# Minibinder variants against the putative bacterial mRNA interferase YoeB

Target sequence: MMYSLEFTSSAIEDLKWLKKTDQNAYKKVQKLLLELIEHPTTGTGKPELKKYNLSGLYSRRITQKHRLVYQINGETVNVLVLSAAGHYDDK

Starting binder sequence: SVVERLYREVQRMKRFGADERRILRIPSRVFRAWKRAAEEASSGSPEAARESPLLFELLLRANAYYRAYKRANQ

Folding the sequences together gives this model.
């Protein structure tokens, strides 16, 4: 089953930032997104279903500094990318 | 080329005067083109390897315009 992708404005801004500042991360996130399309819960970057304050969201490691955070809707067959730069535990 | 054709369609979304059905479908068309190019690049196509990053850039732009269109019509 093949998922479609949608990006929040924040995620788009993150990706534009990565293109300017971290070419390796920018290339990696594209590879991760291709995996999400076909198998959103498995693959590279240590896919992780988050709990507590991020409950219902998944994350994958882009690099040591950056995480991909996304939401899967199996009923609409859609992945919503919420953020693609920085670490969600950052306070 | 596929990239040039899709680029012009994405530029038309910017004006908000395009047919609604076209605006709603353009992000999906760019998404499918990017996915195909990325898969063909993995299979060793040098043409697809060149096009895939350009189509990814278009996908982000199409998504931004689509979200702006939705906001303007809520």
């Amino acid at each position: 089953m093949m998922y479609s992708l949608e990006f929040t404005s924040s995620a788009i801004e993150d990706l534009k930032w990565l293109k300017k500042t971290d070419q390796n991360a920018y290339k990696k996130v594209q590879k991760l997104l291709l995996e999400l399309i076909e198998h959103p819960t498995t693959g590279t970057g240590k896919p992780e279903l988050k709990k507590y304050n991020l409950s219902g969201l998944y994350s994958r490691r882009i690099t040591q500094k950056h995480r991909l955070v996304y939401q899967i809707n199996g009923e609409t067959v859609n992945v919503l990318v919420l953020s693609a730069a920085g670490h969600y535990d950052d306070k | 080329s596929v990239v040039e054709r899709l680029y012009r369609e994405v530029q038309r979304m910017k004006r908000f005067g395009a047919d609604e059905r076209r605006i709603l479908r353009i992000p999906s068309r760019v998404f499918r083109a990017w996915k195909r190019a990325a898969e063909e690049a993995s299979s060793g196509s040098p043409e697809a390897a060149r096009e895939s990053p350009l189509l990814f850039e278009l996908l982000l732009r199409a998504n931004a315009y689509y979200r702006a269109y939705k906001r303007a019509n809520q």

All structures and binding effects here are model predictions, and experiments might show otherwise.

## 1. F56L

F56L was predicted to be strongly deleterious. In the starting design, F56 on binder helix 3 lay against target Y26, Q30 and L33. With leucine there, the model could not place the binder reliably, suggesting that this patch needed the larger aromatic ring.

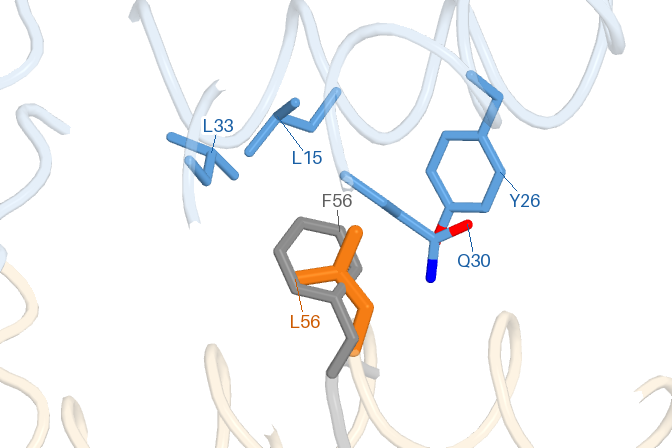
F56L beside target L15, Y26, Q30 and L33, with the old side chain in gray, the new one in orange and target residues in blue. Here and below, any dashes link polar atoms that lie close in one sampled model; only those that persist from model to model count as bonds in the text.

## 2. E57V

By the model, E57V made the starting design far less likely to bind. The glutamate, on binder helix 3, had formed a salt bridge with target K19 and a hydrogen bond to target Y26. Valine can make neither, which may explain why no convincing complex emerged.

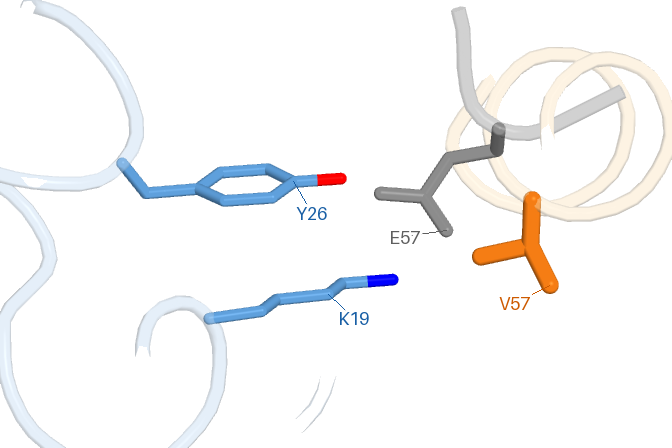
E57V with target K19 and Y26.

## 3. L59I+R61E

L59I+R61E was predicted to improve binding and became the best design so far. On binder helix 3, L59 had rested against target F7, which isoleucine only grazed, while position 61 had no lasting target contact with either side chain. Elsewhere, binder R32 reached target M2 and binder R71 hydrogen-bonded to target S9, but binder K35 lost its salt bridge to target E38. These mixed changes did not clearly explain the gain.

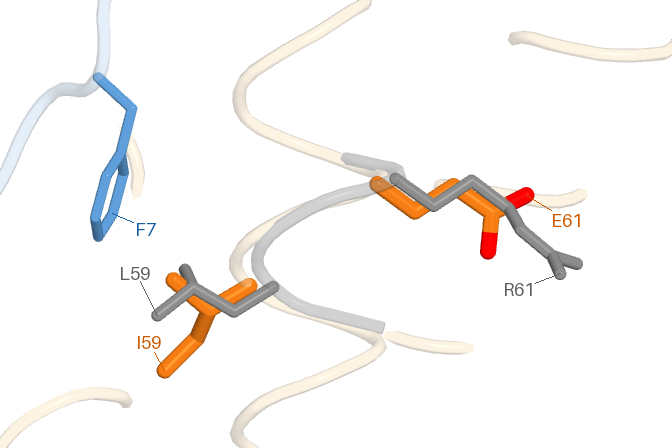
L59I+R61E with target F7.

## 4. E57R

Added to design 3, E57R was predicted to impair binding severely. It put a positive charge where glutamate had paired with target K19 and hydrogen-bonded to target Y26, and no reliable binding mode remained. Repulsion from the lysine may have contributed, although the valine result suggested that losing the glutamate was costly enough.

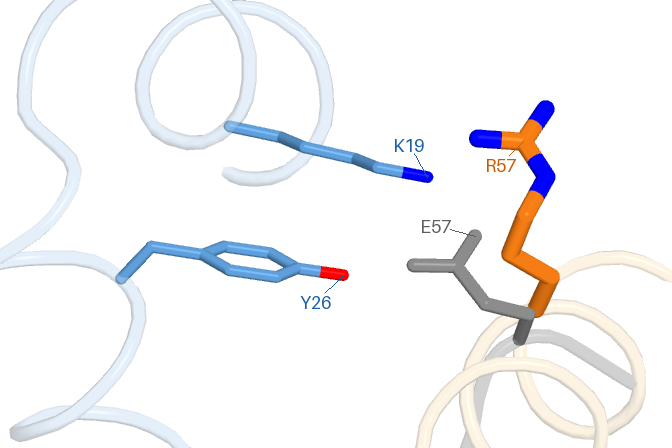
E57R with target K19 and Y26.

## 5. R32H+L60V

The pair R32H+L60V was predicted to be deleterious relative to design 3. On binder helix 2, histidine kept the arginine's contact with target M2. On helix 3, L60 had nestled against target F7 and L15, whereas the shorter valine only brushed target I12, L15 and K16. Looser hydrophobic packing was the likelier cause, but neither mutation was tried alone.

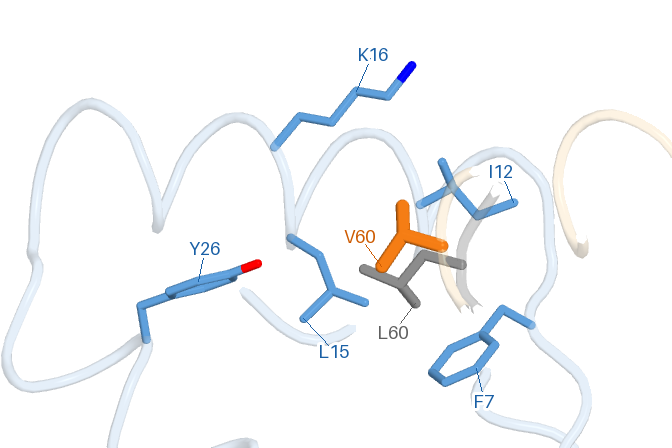
L60V among target F7, I12, L15, K16 and Y26.

## 6. F56L

F56L, this time made in design 3, was predicted to impair binding. Leucine touched target L15, Y26 and Q30 and made a backbone hydrogen bond to the last of these, but lost the ring's contact with target L33. The binder shifted, bringing its L24 against target F7 and taking its A38 off target L34. The smaller side chain apparently could not hold the original arrangement.

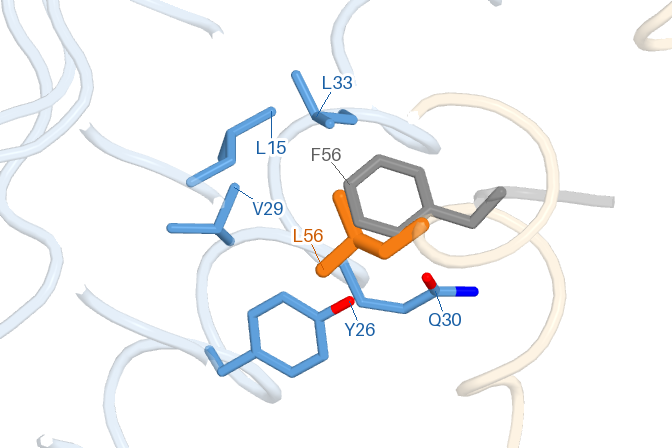
F56L with target L15, Y26, V29, Q30 and L33.

## 7. N63H

With N63H, the binder was less likely to bind than design 3, by the model. Both side chains at this helix 3 position lay against target E6 and F7, but asparagine hydrogen-bonded to the backbone of target F7 and histidine to that of target L5. The compact amide probably suited this strand better than the bulkier ring.

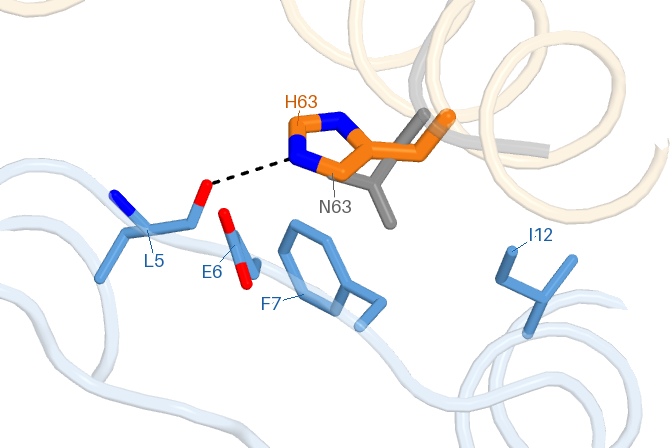
N63H with target L5, E6, F7 and I12.

## 8. F31Q+R67G

F31Q+R67G was predicted to be beneficial and replaced design 3 as the best design so far. On binder helix 2, F31 had covered target S4, L5 and I37. Glutamine kept the I37 contact and added hydrogen bonds to the backbone of target Y3 and L5, which a phenyl ring cannot make. On helix 3, glycine gave up the arginine's salt bridge with target E6 and its contact with target F7. The new bonds plausibly outweighed that loss, though this design alone could not separate the mutations.

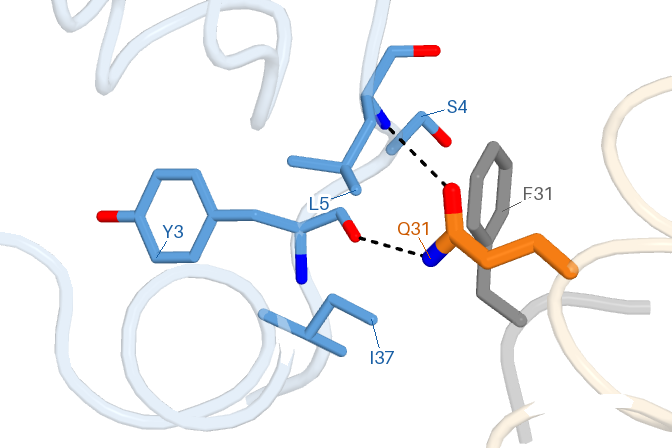
F31Q with target Y3, S4, L5 and I37.

## 9. G67R

G67R was predicted to improve binding over design 8 and was carried forward. Where glycine had made no lasting contact, the restored arginine hydrogen-bonded to the backbone of target F7 and leaned on target T8. Binder N63 also regained its bond to the same backbone, and binder Y66 met target E6. Because this design differed from design 3 only by F31Q, it also isolated the glutamine as a predicted benefit.

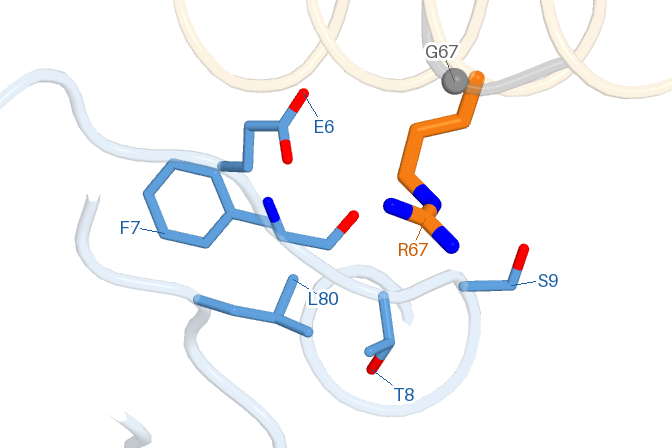
G67R with target E6, F7, T8, S9 and L80.

## 10. N63G+K70L

N63G+K70L left the binder far less likely to bind than design 9, by the model. On binder helix 3, N63 had hydrogen-bonded to the backbone of target F7, and K70 had formed a salt bridge with target E6. Neither replacement held a contact, and the binder moved, taking its L60 off target F7. Losing two polar anchors probably loosened the helix from the strand, but each mutation's share was unresolved.

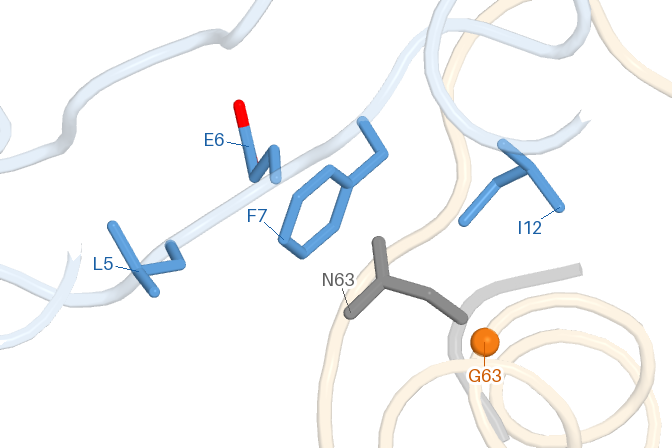
N63G with target L5, E6, F7 and I12.

## 11. I59L

I59L, a return to the starting residue, was predicted to be beneficial relative to design 9 and gave the best design so far. Both isomers sat against target F7, so the contacts did not explain the difference. The result hinted that the gain in design 3 had come from R61E, although the backgrounds differed.

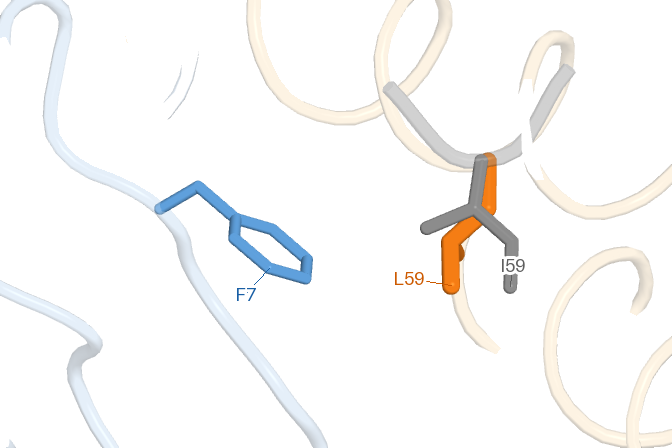
I59L beside target F7.

## 12. Q31D+L60Y

Against design 11, Q31D+L60Y was predicted to be highly deleterious. Binder Q31 had bonded to the backbone of target Y3 and L5, and binder L60 had fitted against target F7 and L15, but the variant could not be placed with confidence. Aspartate is shorter than glutamine and lacks its hydrogen-bond donor, while tyrosine may have crowded the leucine's site. Either or both could have been responsible.

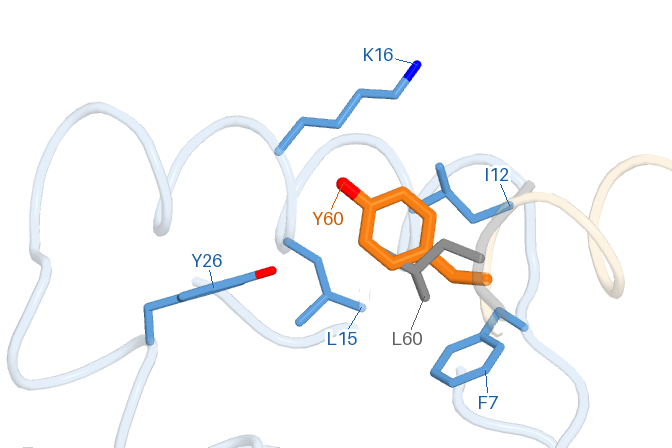
L60Y among target F7, I12, L15, K16 and Y26.

## 13. E39D+L59V

E39D+L59V was predicted to be neutral, and design 11 was retained. On binder helix 2, aspartate still left a negative charge near target E38, and on helix 3, valine still touched target F7. Both mutations preserved the local chemistry, which probably explained why little changed.

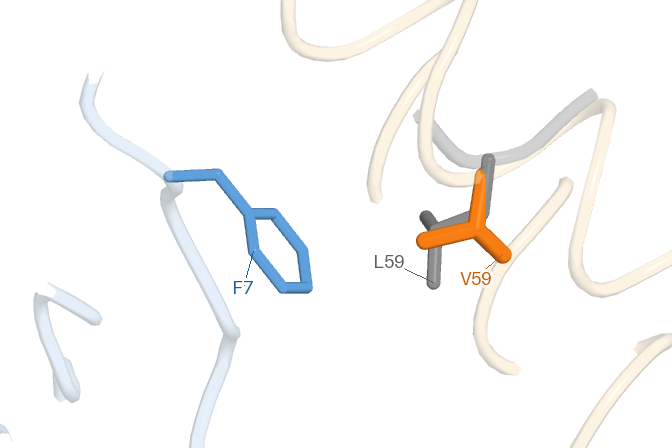
L59V beside target F7.

## 14. Q31Y+K35I

Q31Y+K35I was predicted to impair binding greatly compared with design 11. Tyrosine kept a hydrogen bond to the backbone of target Y3 but lost the one to target L5. A turn further along binder helix 2, K35 had stretched across target M2, L34, I37 and E38, forming a salt bridge with the last, whereas isoleucine reached only I37. Binder W34 also lost contact with target Q30 and I37, so the cost may have been spread along the helix.

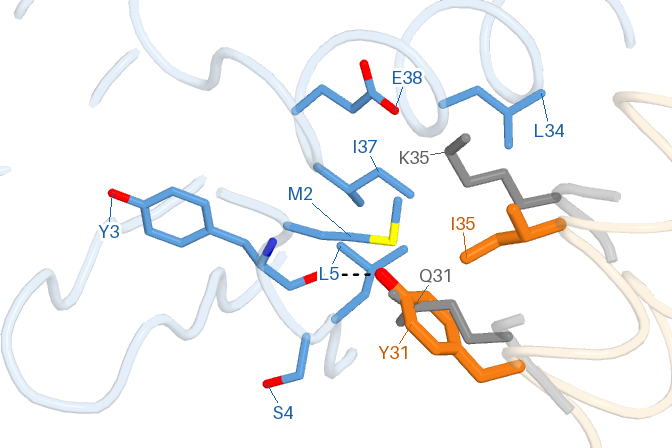
Q31Y+K35I with target M2, Y3, S4, L5, L34, I37 and E38.

## 15. Q31V+K70S

By the model, Q31V+K70S was much less likely to bind than design 11. Valine still touched target I37 but could not replace the glutamine's hydrogen bonds to the target backbone, and serine lost the lysine's salt bridge with target E6. Both polar losses were plausible causes, and neither was isolated.

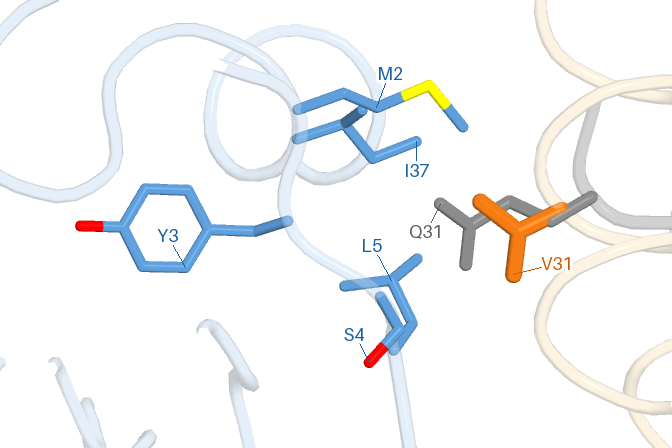
Q31V with target M2, Y3, S4, L5 and I37.

## 16. E39L

E39L was predicted to leave binding about unchanged from design 11 and was not kept. Leucine removed the negative charge near target E38 but found no lasting contact of its own. The apparent repulsion between the two glutamates therefore seemed to cost little.

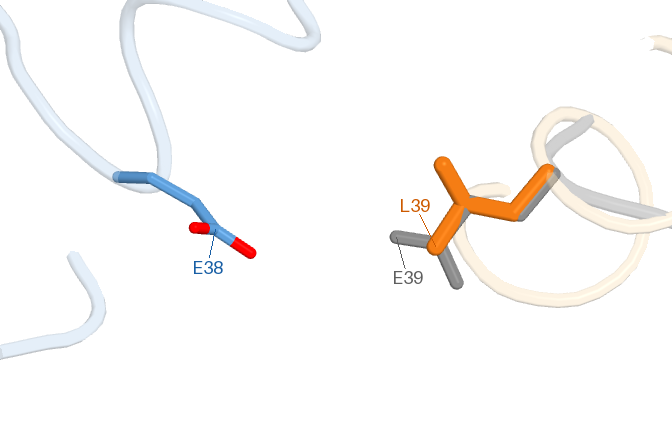
E39L with target E38.

## 17. K35Y

K35Y was predicted to be neutral, leaving design 11 in place. Tyrosine covered target M2, L34, I37 and E38 as lysine had, with a hydrogen bond to E38 replacing the salt bridge. This suggested that reach and a polar tip were sufficient here, even without a positive charge.

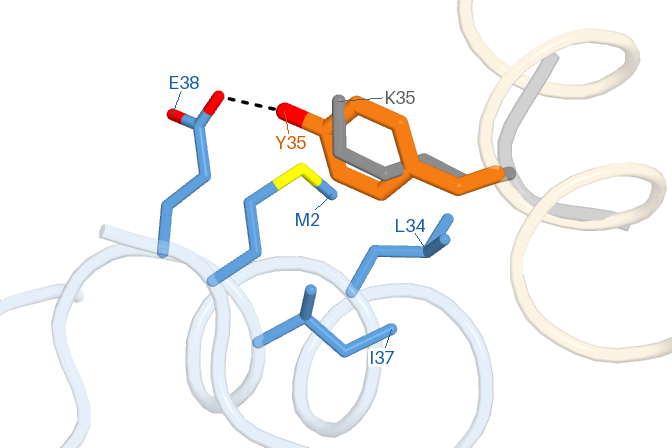
K35Y with target M2, L34, I37 and E38.

## Final design and what the predictions favor

Design 11 was the best overall and, by the model, far more likely to bind than the start. With positions 59 and 67 restored, its net change was F31Q+R61E.

Final binder sequence: SVVERLYREVQRMKRFGADERRILRIPSRVQRAWKRAAEEASSGSPEAARESPLLFELLLEANAYYRAYKRANQ

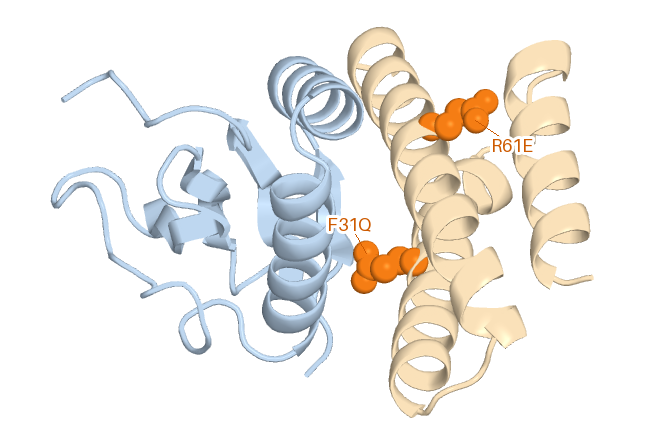
The final complex, with the target in pale blue, the binder in pale orange and the side chains of F31Q+R61E as orange spheres.

The predictions favor a binder that combines hydrogen bonds to YoeB's N-terminal strand with hydrophobic packing on its helices. Along the strand, they favor amides at binder Q31 and N63 to bond the backbone of target Y3, L5 and F7, with positive binder R67 and K70 beside target E6. The evidence for K70 came only from paired mutations.

For packing, they favor an aromatic ring at binder F56 and leucines at binder 59 and 60 around target F7, with position 59 appearing the more tolerant. Binder W34, never varied, covered target Q30, L33, L34 and I37. Glutamate is preferred at binder 57, facing target K19 and Y26, and a long side chain with a polar tip at binder 35, while binder 39 can vary.

The predictions argue against removing or reversing the binder's charge at 57, shrinking 56 or placing histidine at 63. Less certainly, since the mutations came in pairs, they also disfavor resizing binder L60 or giving up the hydrogen bonds that binder Q31 makes to the target backbone.